# An antibody Fv against an S4 domain protein

## The starting interface

The target is an RNA-binding S4 domain-containing protein from Eubacteriales, and the binder is an antibody Fv. Every structure and every change in binding described here is computed, not measured.

Target sequence: MKQQISIDTPFIRLCDLLKYSGAAETGGQAKLVIQSGEVLVNGEVCTMRGKKLYHGDVAAYGGAEYEVCAPSSGSPAPEDPDTAAQPNTPHAGT

Starting design: VH: QVQLVESGPGLVQPSQSLSITCTVSGFSLTRDAVHWVRQSPGKGLEWLGVIFVNGKTWYNAAFISRLSITKDNSKSQVFFKMNSLQPNDTAVYYCDRYSGLKYALDYWGQGTLVTVSA VL: DVLMTQSPLSLPVSLGDQASISCRSSQTLSSKNGNNYLEWYLQKPGQSPKLLIYKVSERHYGVPDRFSGSGSGTDFTLKISRVEAEDLGVYYCFQSFQNQATFGGGTKLEIK

Modelled complex:
């Protein structure tokens, strides 16, 4: 079962994606499930909690899939800034 | 061997709540999600909702106001509750395992018939 | 919601015939990694539904190779190259894209 996760940056780290999507409640929980080998990235087991996921990349955990939706190359969509008041887009600044 | 068994009341009066217990074996609720599906002559198969390994739930939008799915991992049980039943809620109710490898409902319970009296 | 439309509703066949069942979604089911989240289930008389095909074209364990799934985007097909008596029943397509899942209305495969 797949959910698309919108971000306003070129990428998101795997641990942040799991927290942001609600697949994990805390960074500690995200770390545990990633390092135990329970998380797939594009169909392959990934134990790197800092793995960068770009537009179209898919993380899978616990019967759900989370597809990263980033802005297209060249520019973010010129959507109304006021409608961006639902800020579910984390920054991958670390 | 993977198995799911639904246990429900059989007969429910109009406006009452339905409670079904799904008991699972051969897999862990900490590793695989469980979906709920019902089947009626008028509507065929309807997906009702899912509970994921972390306890997060997604519900069919048509049922979200009256549906609650919970679980107890240590008892290997998933609990389905639906409020305000009417005669058109008469159906066979299934719990299903969602495979993390196939992304599909690869094991189904035998189902439990729930009849809402007219 | 994603609507799933199956056709035909009833498919009468003779044993040994090829059968073809269509499923159309109201939205694309494609992801950028090439996955389409579409499955096929068979319900034989008096039984629970059983998984046949997942990810559009992958056969579940024990499913004969006379079953094949194909399609992408919004249009999907299940084919049976030579229908056998054990293949009779109701076929359902199913999608689980975008946190809402829906079944098609079903196609009854029956002897003519």

The prefixes H: and L: mark the binder's heavy and light chains, each numbered sequentially, and unprefixed residues belong to the target. Each mutant is compared with the parent sequence, the best design up to that point.

The starting Fv surrounds the target's N-terminal strand, with H:W47, H:W58 and H:Y98 against M1 and CDR-L3 hydrogen-bonded to the K2 backbone. CDR-H2 covers G62 to A64, while H:Y103 and L:Y37 meet E65.

## Aromatic residues around M1 and E65

Binding is predicted to drop with H:F52D/L:Y37F. In the parent, H:F52 of CDR-H2 covers G63 and A64, and L:Y37 of CDR-L1 touches K2 and hydrogen-bonds to E65. The mutant has no reliable pose, perhaps because it puts a charge on a nonpolar contact and removes the hydroxyl serving E65.

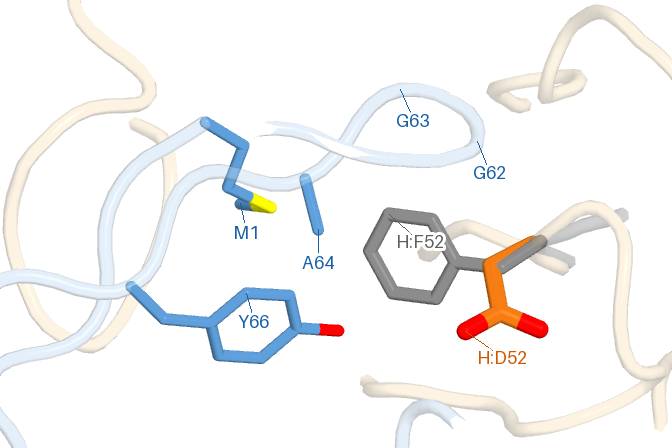
H:F52D overlaid on the parent pose near M1, G63 and A64, with the old side chain gray, the new one orange and target residues blue. Only one of the repeated predictions is pictured each time, with dashes for its possible hydrogen bonds; the description keeps to bonds found in a majority of the models.

The L:Y37L/L:A101Y mutant's computed affinity decreases sharply. Leucine cannot hydrogen-bond to E65, and tyrosine adds bulk where L:A101 of CDR-L3 only grazes M1. Either could explain why no convincing complex forms.

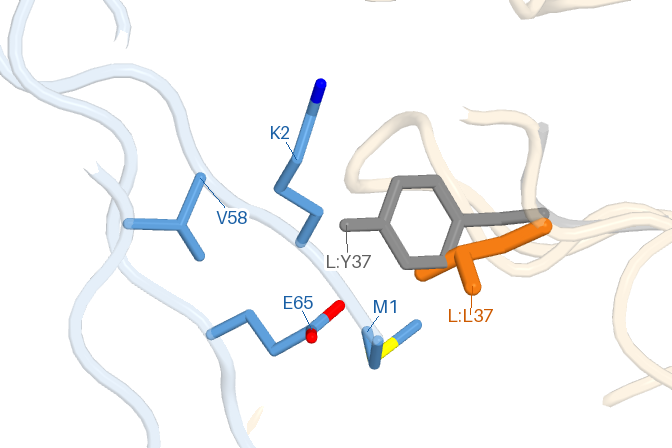
L:Y37L overlaid on the parent pose near K2 and E65.

Against the parent sequence, H:F52S/H:Y98R is predicted to make a much poorer binder. H:Y98 of CDR-H3 lies against M1 and G63 and bonds to the M1 backbone. Replacing it and H:F52 with polar residues probably strips useful cover from this patch, and the pose becomes uncertain.

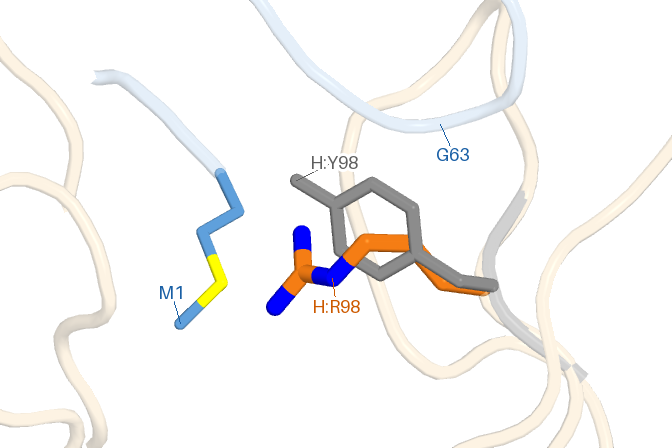
H:Y98R overlaid on the parent pose near M1 and G63.

Incorporating H:A33L/H:W58Q is expected to boost affinity, and the mutant becomes the parent. H:L33 of CDR-H1 merely brushes G62, much as alanine did, while glutamine in CDR-H2 loosens tryptophan's contact with M1 and Q3. The benefit may come from a shifted pose: H:T30 bonds to Q29, H:N54 bonds to G22, and H:F52 leaves G63 and A64 for Q3.

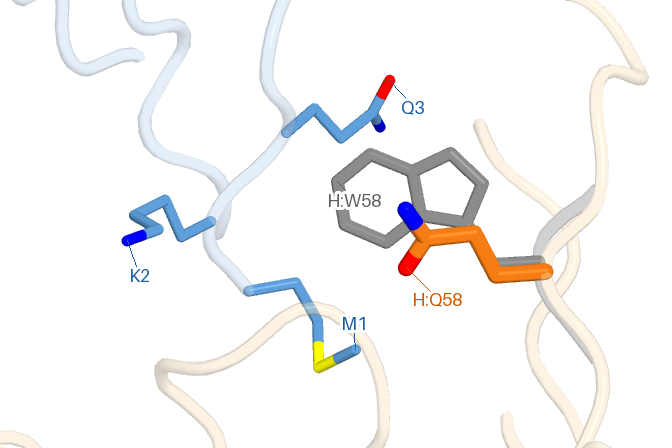
H:W58Q near M1 and Q3, with the old binder overlaid on the new pose.

## CDR-H3 and CDR-L1 along Y61 to E65

For H:K56G/H:Y103E, the computed verdict is strongly unfavorable. In the shifted parent, H:K56 of CDR-H2 bonds to the Y20 backbone, and H:Y103 of CDR-H3 bonds to the Y61 backbone while covering G63 and A64. Glycine has no side chain to offer and glutamate no ring, and no dependable pose emerges.

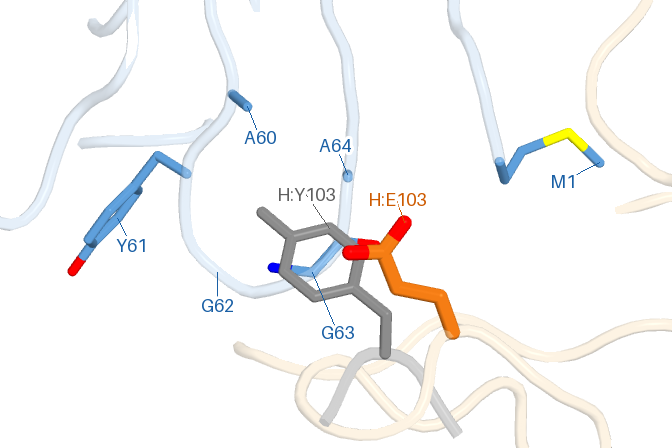
H:Y103E beside Y61, G63 and A64.

The modelled interaction of the H:Y103S mutant loses strength, and its pose is unresolved. This single mutation isolates the tyrosine's value. Serine keeps a hydroxyl but is probably too short to reach Y61 or cover G63 and A64.

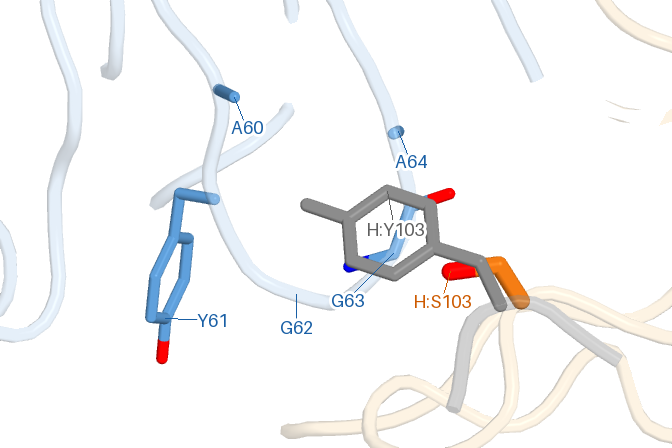
H:Y103S beside Y61, G63 and A64.

With L:N33F/L:Y37K, predicted binding rises, and both CDR-L1 mutations are kept. L:N33 bonded to G43 and E65, whereas phenylalanine rests against N42 and V58. Lysine turns the L:Y37 hydrogen bond to E65 into a salt bridge, supplying a polar partner that phenylalanine and leucine could not. The pose shifts too, returning H:F52 to A64 but breaking the bonds to Q29, G22 and Y20, so neither mutation alone can take credit.

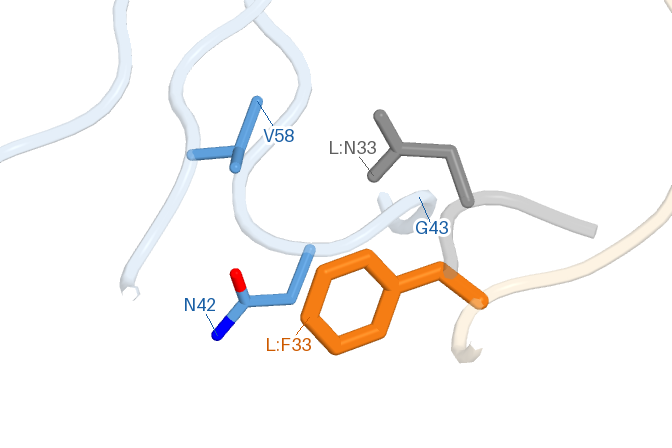
L:N33F near N42, G43 and V58, with the old binder overlaid on the new pose.

## Light contacts at the loops and N-terminus

The H:G100D/L:F97Y mutant's predicted affinity falls steeply. In the parent, H:G100 of CDR-H3 skims G62 and G63, and L:F97 of CDR-L3 skims E65. The mutant cannot be placed reliably, and these slight contacts do not show which mutation is responsible.

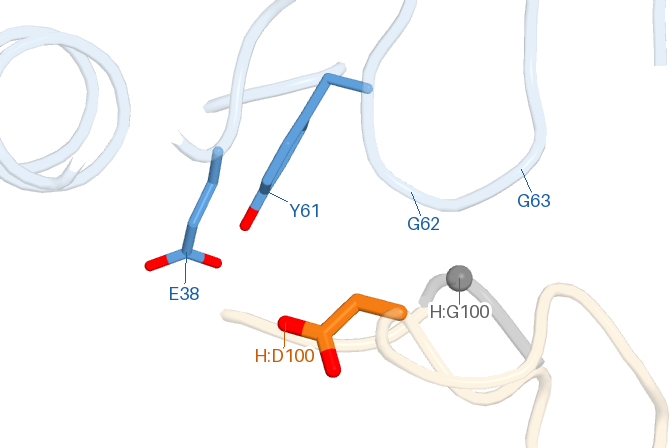
H:G100D beside G62 and G63.

H:T30D/L:N99K is predicted to leave the Fv a far poorer binder, without a settled pose. H:T30 of CDR-H1 lies near E25, and L:N99 of CDR-L3 near M1 and K2. Each new charge could therefore meet a like charge.

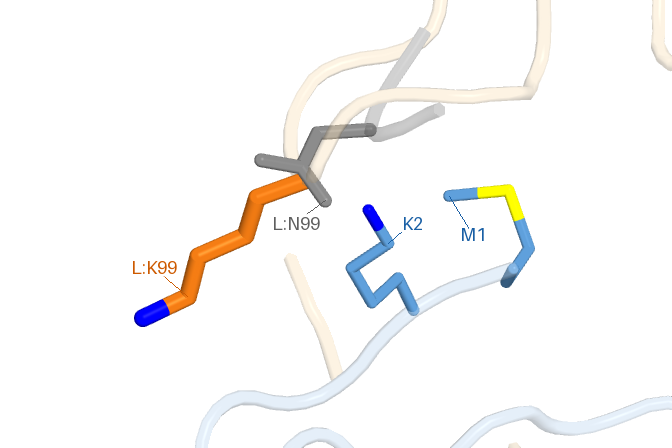
L:N99K beside M1 and K2.

Incorporating H:L33A/L:Q98H is expected to raise affinity, and both mutations carry forward. The restored alanine exchanges leucine's contact with G63 for a backbone hydrogen bond to G62, perhaps by allowing a closer approach. Histidine in CDR-L3 only grazes M1, where glutamine grazed M1 and K2. In the adjusted pose, H:F52 reaches G63, H:V53 reaches G62 and H:Y103 reaches A60.

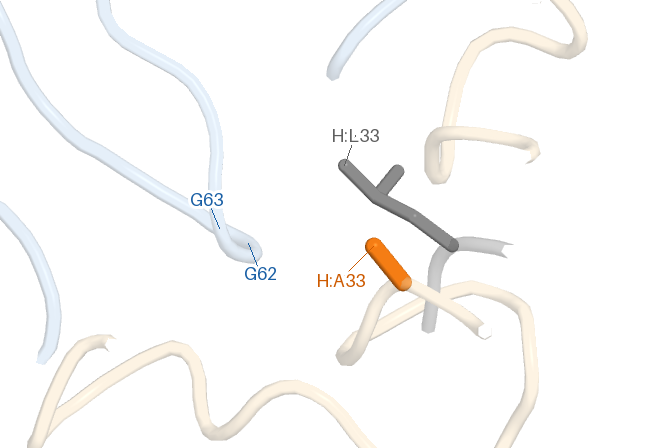
H:L33A beside G62 and G63.

## The heavy chain around the G62–G63 turn

The computed verdict on H:F52W/L:S96N is strongly unfavorable, with no credible pose. H:F52 now fits against M1, G63 and A64, where tryptophan may be too large. Asparagine could also disturb the backbone hydrogen bond between L:S96 of CDR-L3 and M1.

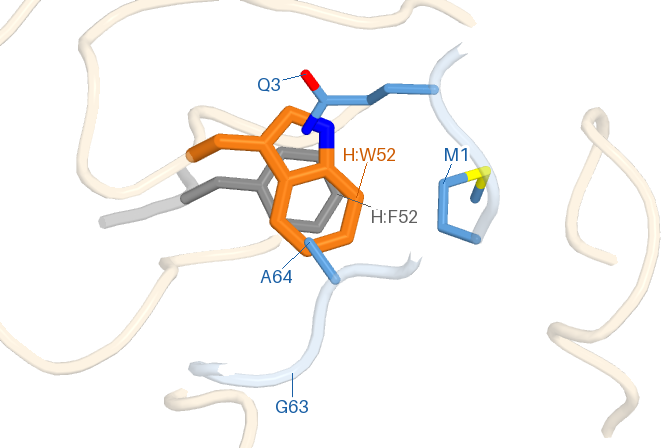
H:F52W among M1, Q3, G63 and A64.

The predicted interaction of H:R31M/H:Y103T weakens greatly. Methionine in CDR-H1 gives up arginine's salt bridge to E38 for glancing contacts. Threonine makes no steady contact where tyrosine covered A60 and G63 and bonded to Y61, again suggesting that this position needs reach.

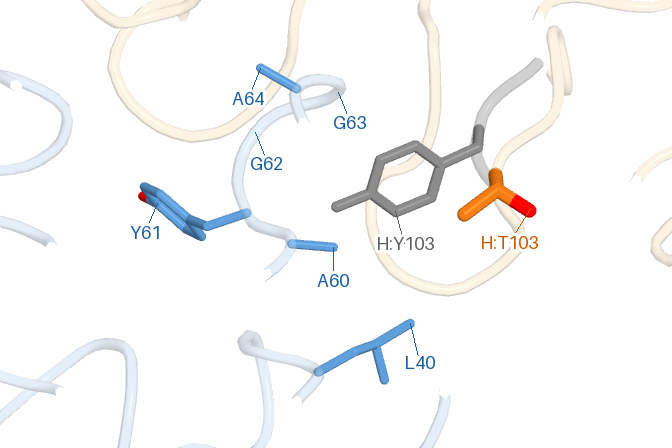
H:Y103T near A60, Y61 and G63.

Modelled binding drops sharply with H:F52T/L:A101H, and the pose is indeterminate. Threonine may be too small and polar to span M1, G63 and A64. Histidine, like tyrosine earlier, may crowd the spot where L:A101 grazes M1.

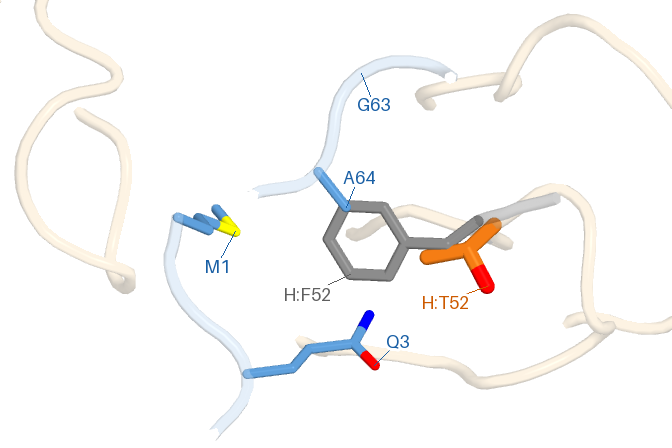
H:F52T overlaid on the parent pose near M1, G63 and A64.

The H:F52L/H:G100D mutant's computed affinity increases, making it the new parent. Leucine retains phenylalanine's contacts with M1, G63 and A64, so an aromatic ring appears unnecessary. Where glycine barely reached the target, aspartate lies against Y61 and G62 and bonds to the G62 and G63 backbone. H:V53 gains a bond to G62, H:N54 switches from Q3 to Y66 and H:L101 meets L40, although H:Y103 releases Y61 and G63. The earlier loss with H:G100D may thus reflect L:F97Y or a different parent.

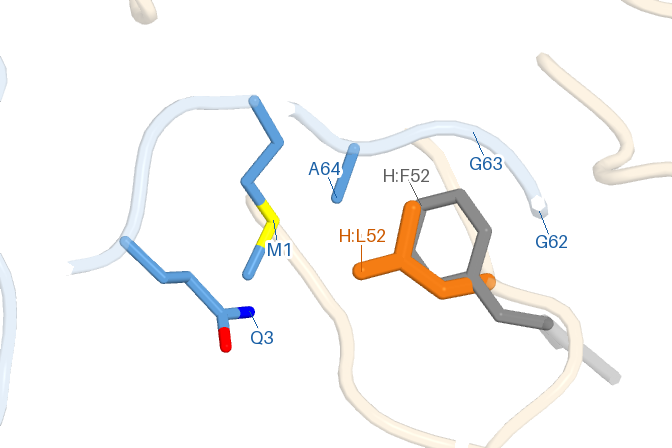
H:F52L among M1, G63 and A64.

Against this parent, H:D100N/H:Y103N is predicted to bind far more weakly. H:N100 bonds to the E38 and G62 backbone but loses G63, while H:N103 only brushes L40, where tyrosine covered L40, A60 and E65. The new contacts of H:V53, H:N54 and H:L101 also disappear, suggesting that the whole patch loosens.

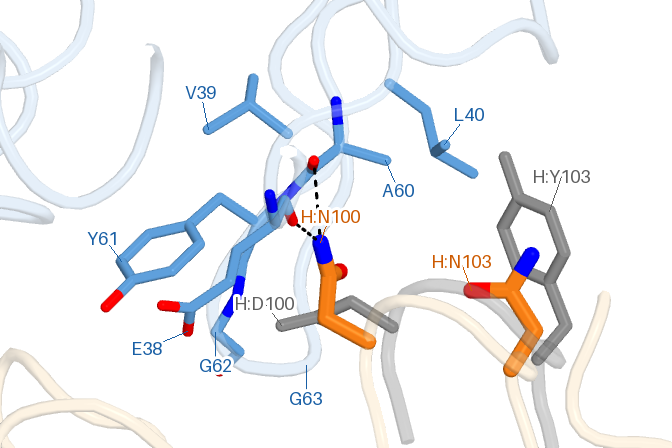
H:D100N/H:Y103N near E38, L40, A60, G62 and G63.

## The outer edge of CDR-L1

Incorporating L:S30L is expected to reduce affinity greatly, and no trustworthy pose results. The serine has no steady target contact, so contacts do not explain the loss. An effect on the loop's shape is possible.

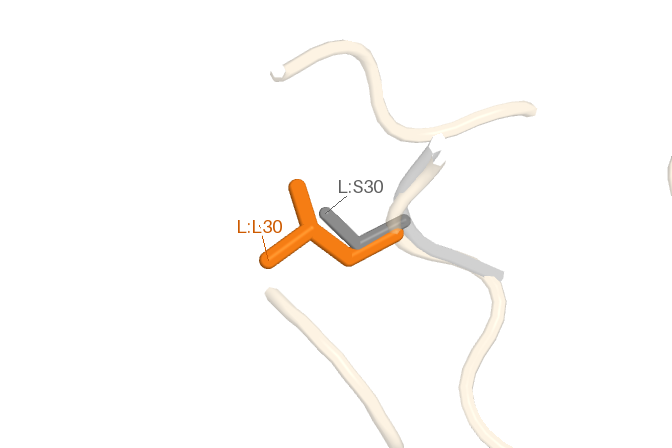
L:S30L overlaid on the parent pose, with no target residue close enough to draw.

For L:S31D, the computed verdict is favorable, and the mutation is kept. Serine has no steady contact, and aspartate places a like charge near E65. That would ordinarily repel, so the contacts leave this gain unexplained.

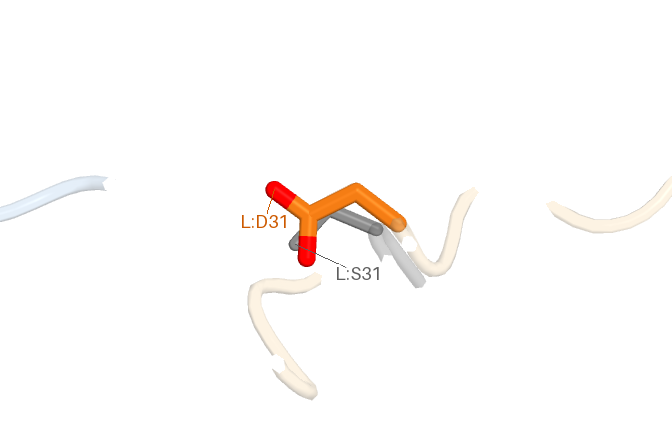
L:S31D, with no target residue close enough to draw.

## What the target favors

The best design overall combines H:F52L/H:W58Q/H:G100D with L:S31D/L:N33F/L:Y37K/L:Q98H. It is predicted to bind far better than the starting design, through a confidently modelled interface.

Final design: VH: QVQLVESGPGLVQPSQSLSITCTVSGFSLTRDAVHWVRQSPGKGLEWLGVILVNGKTQYNAAFISRLSITKDNSKSQVFFKMNSLQPNDTAVYYCDRYSDLKYALDYWGQGTLVTVSA VL: DVLMTQSPLSLPVSLGDQASISCRSSQTLSDKFGNNKLEWYLQKPGQSPKLLIYKVSERHYGVPDRFSGSGSGTDFTLKISRVEAEDLGVYYCFQSFHNQATFGGGTKLEIK

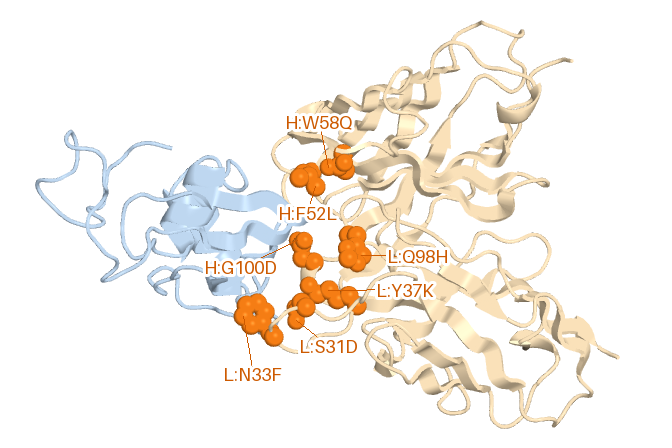
The final complex, with the target pale blue, the binder pale orange and side chains that differ from the start as orange spheres.

The predictions favor nonpolar cover for M1, G63 and A64, supplied by H:W47, H:V50, H:Y98 and a leucine or phenylalanine at H:52. The exposed backbone of the G62–G63 turn suits hydrogen-bond partners such as H:D100 and the H:V53 backbone. H:103 needs a large side chain like tyrosine to span L40, A60 and E65, and L:F33 covers N42 and V58. The target's acidic residues favor positive partners: H:R31 for E38, L:K37 for E65 and L:K32 for E67.

The predictions disfavor smaller polar residues at H:103 and leucine at L:30. With less certainty, because these mutations came in pairs, they also disfavor polar or oversized residues at H:52, nonpolar residues at L:37, bulk at L:101, and like charges beside E25 or K2. L:D31 near E65 shows that the charge rule has exceptions.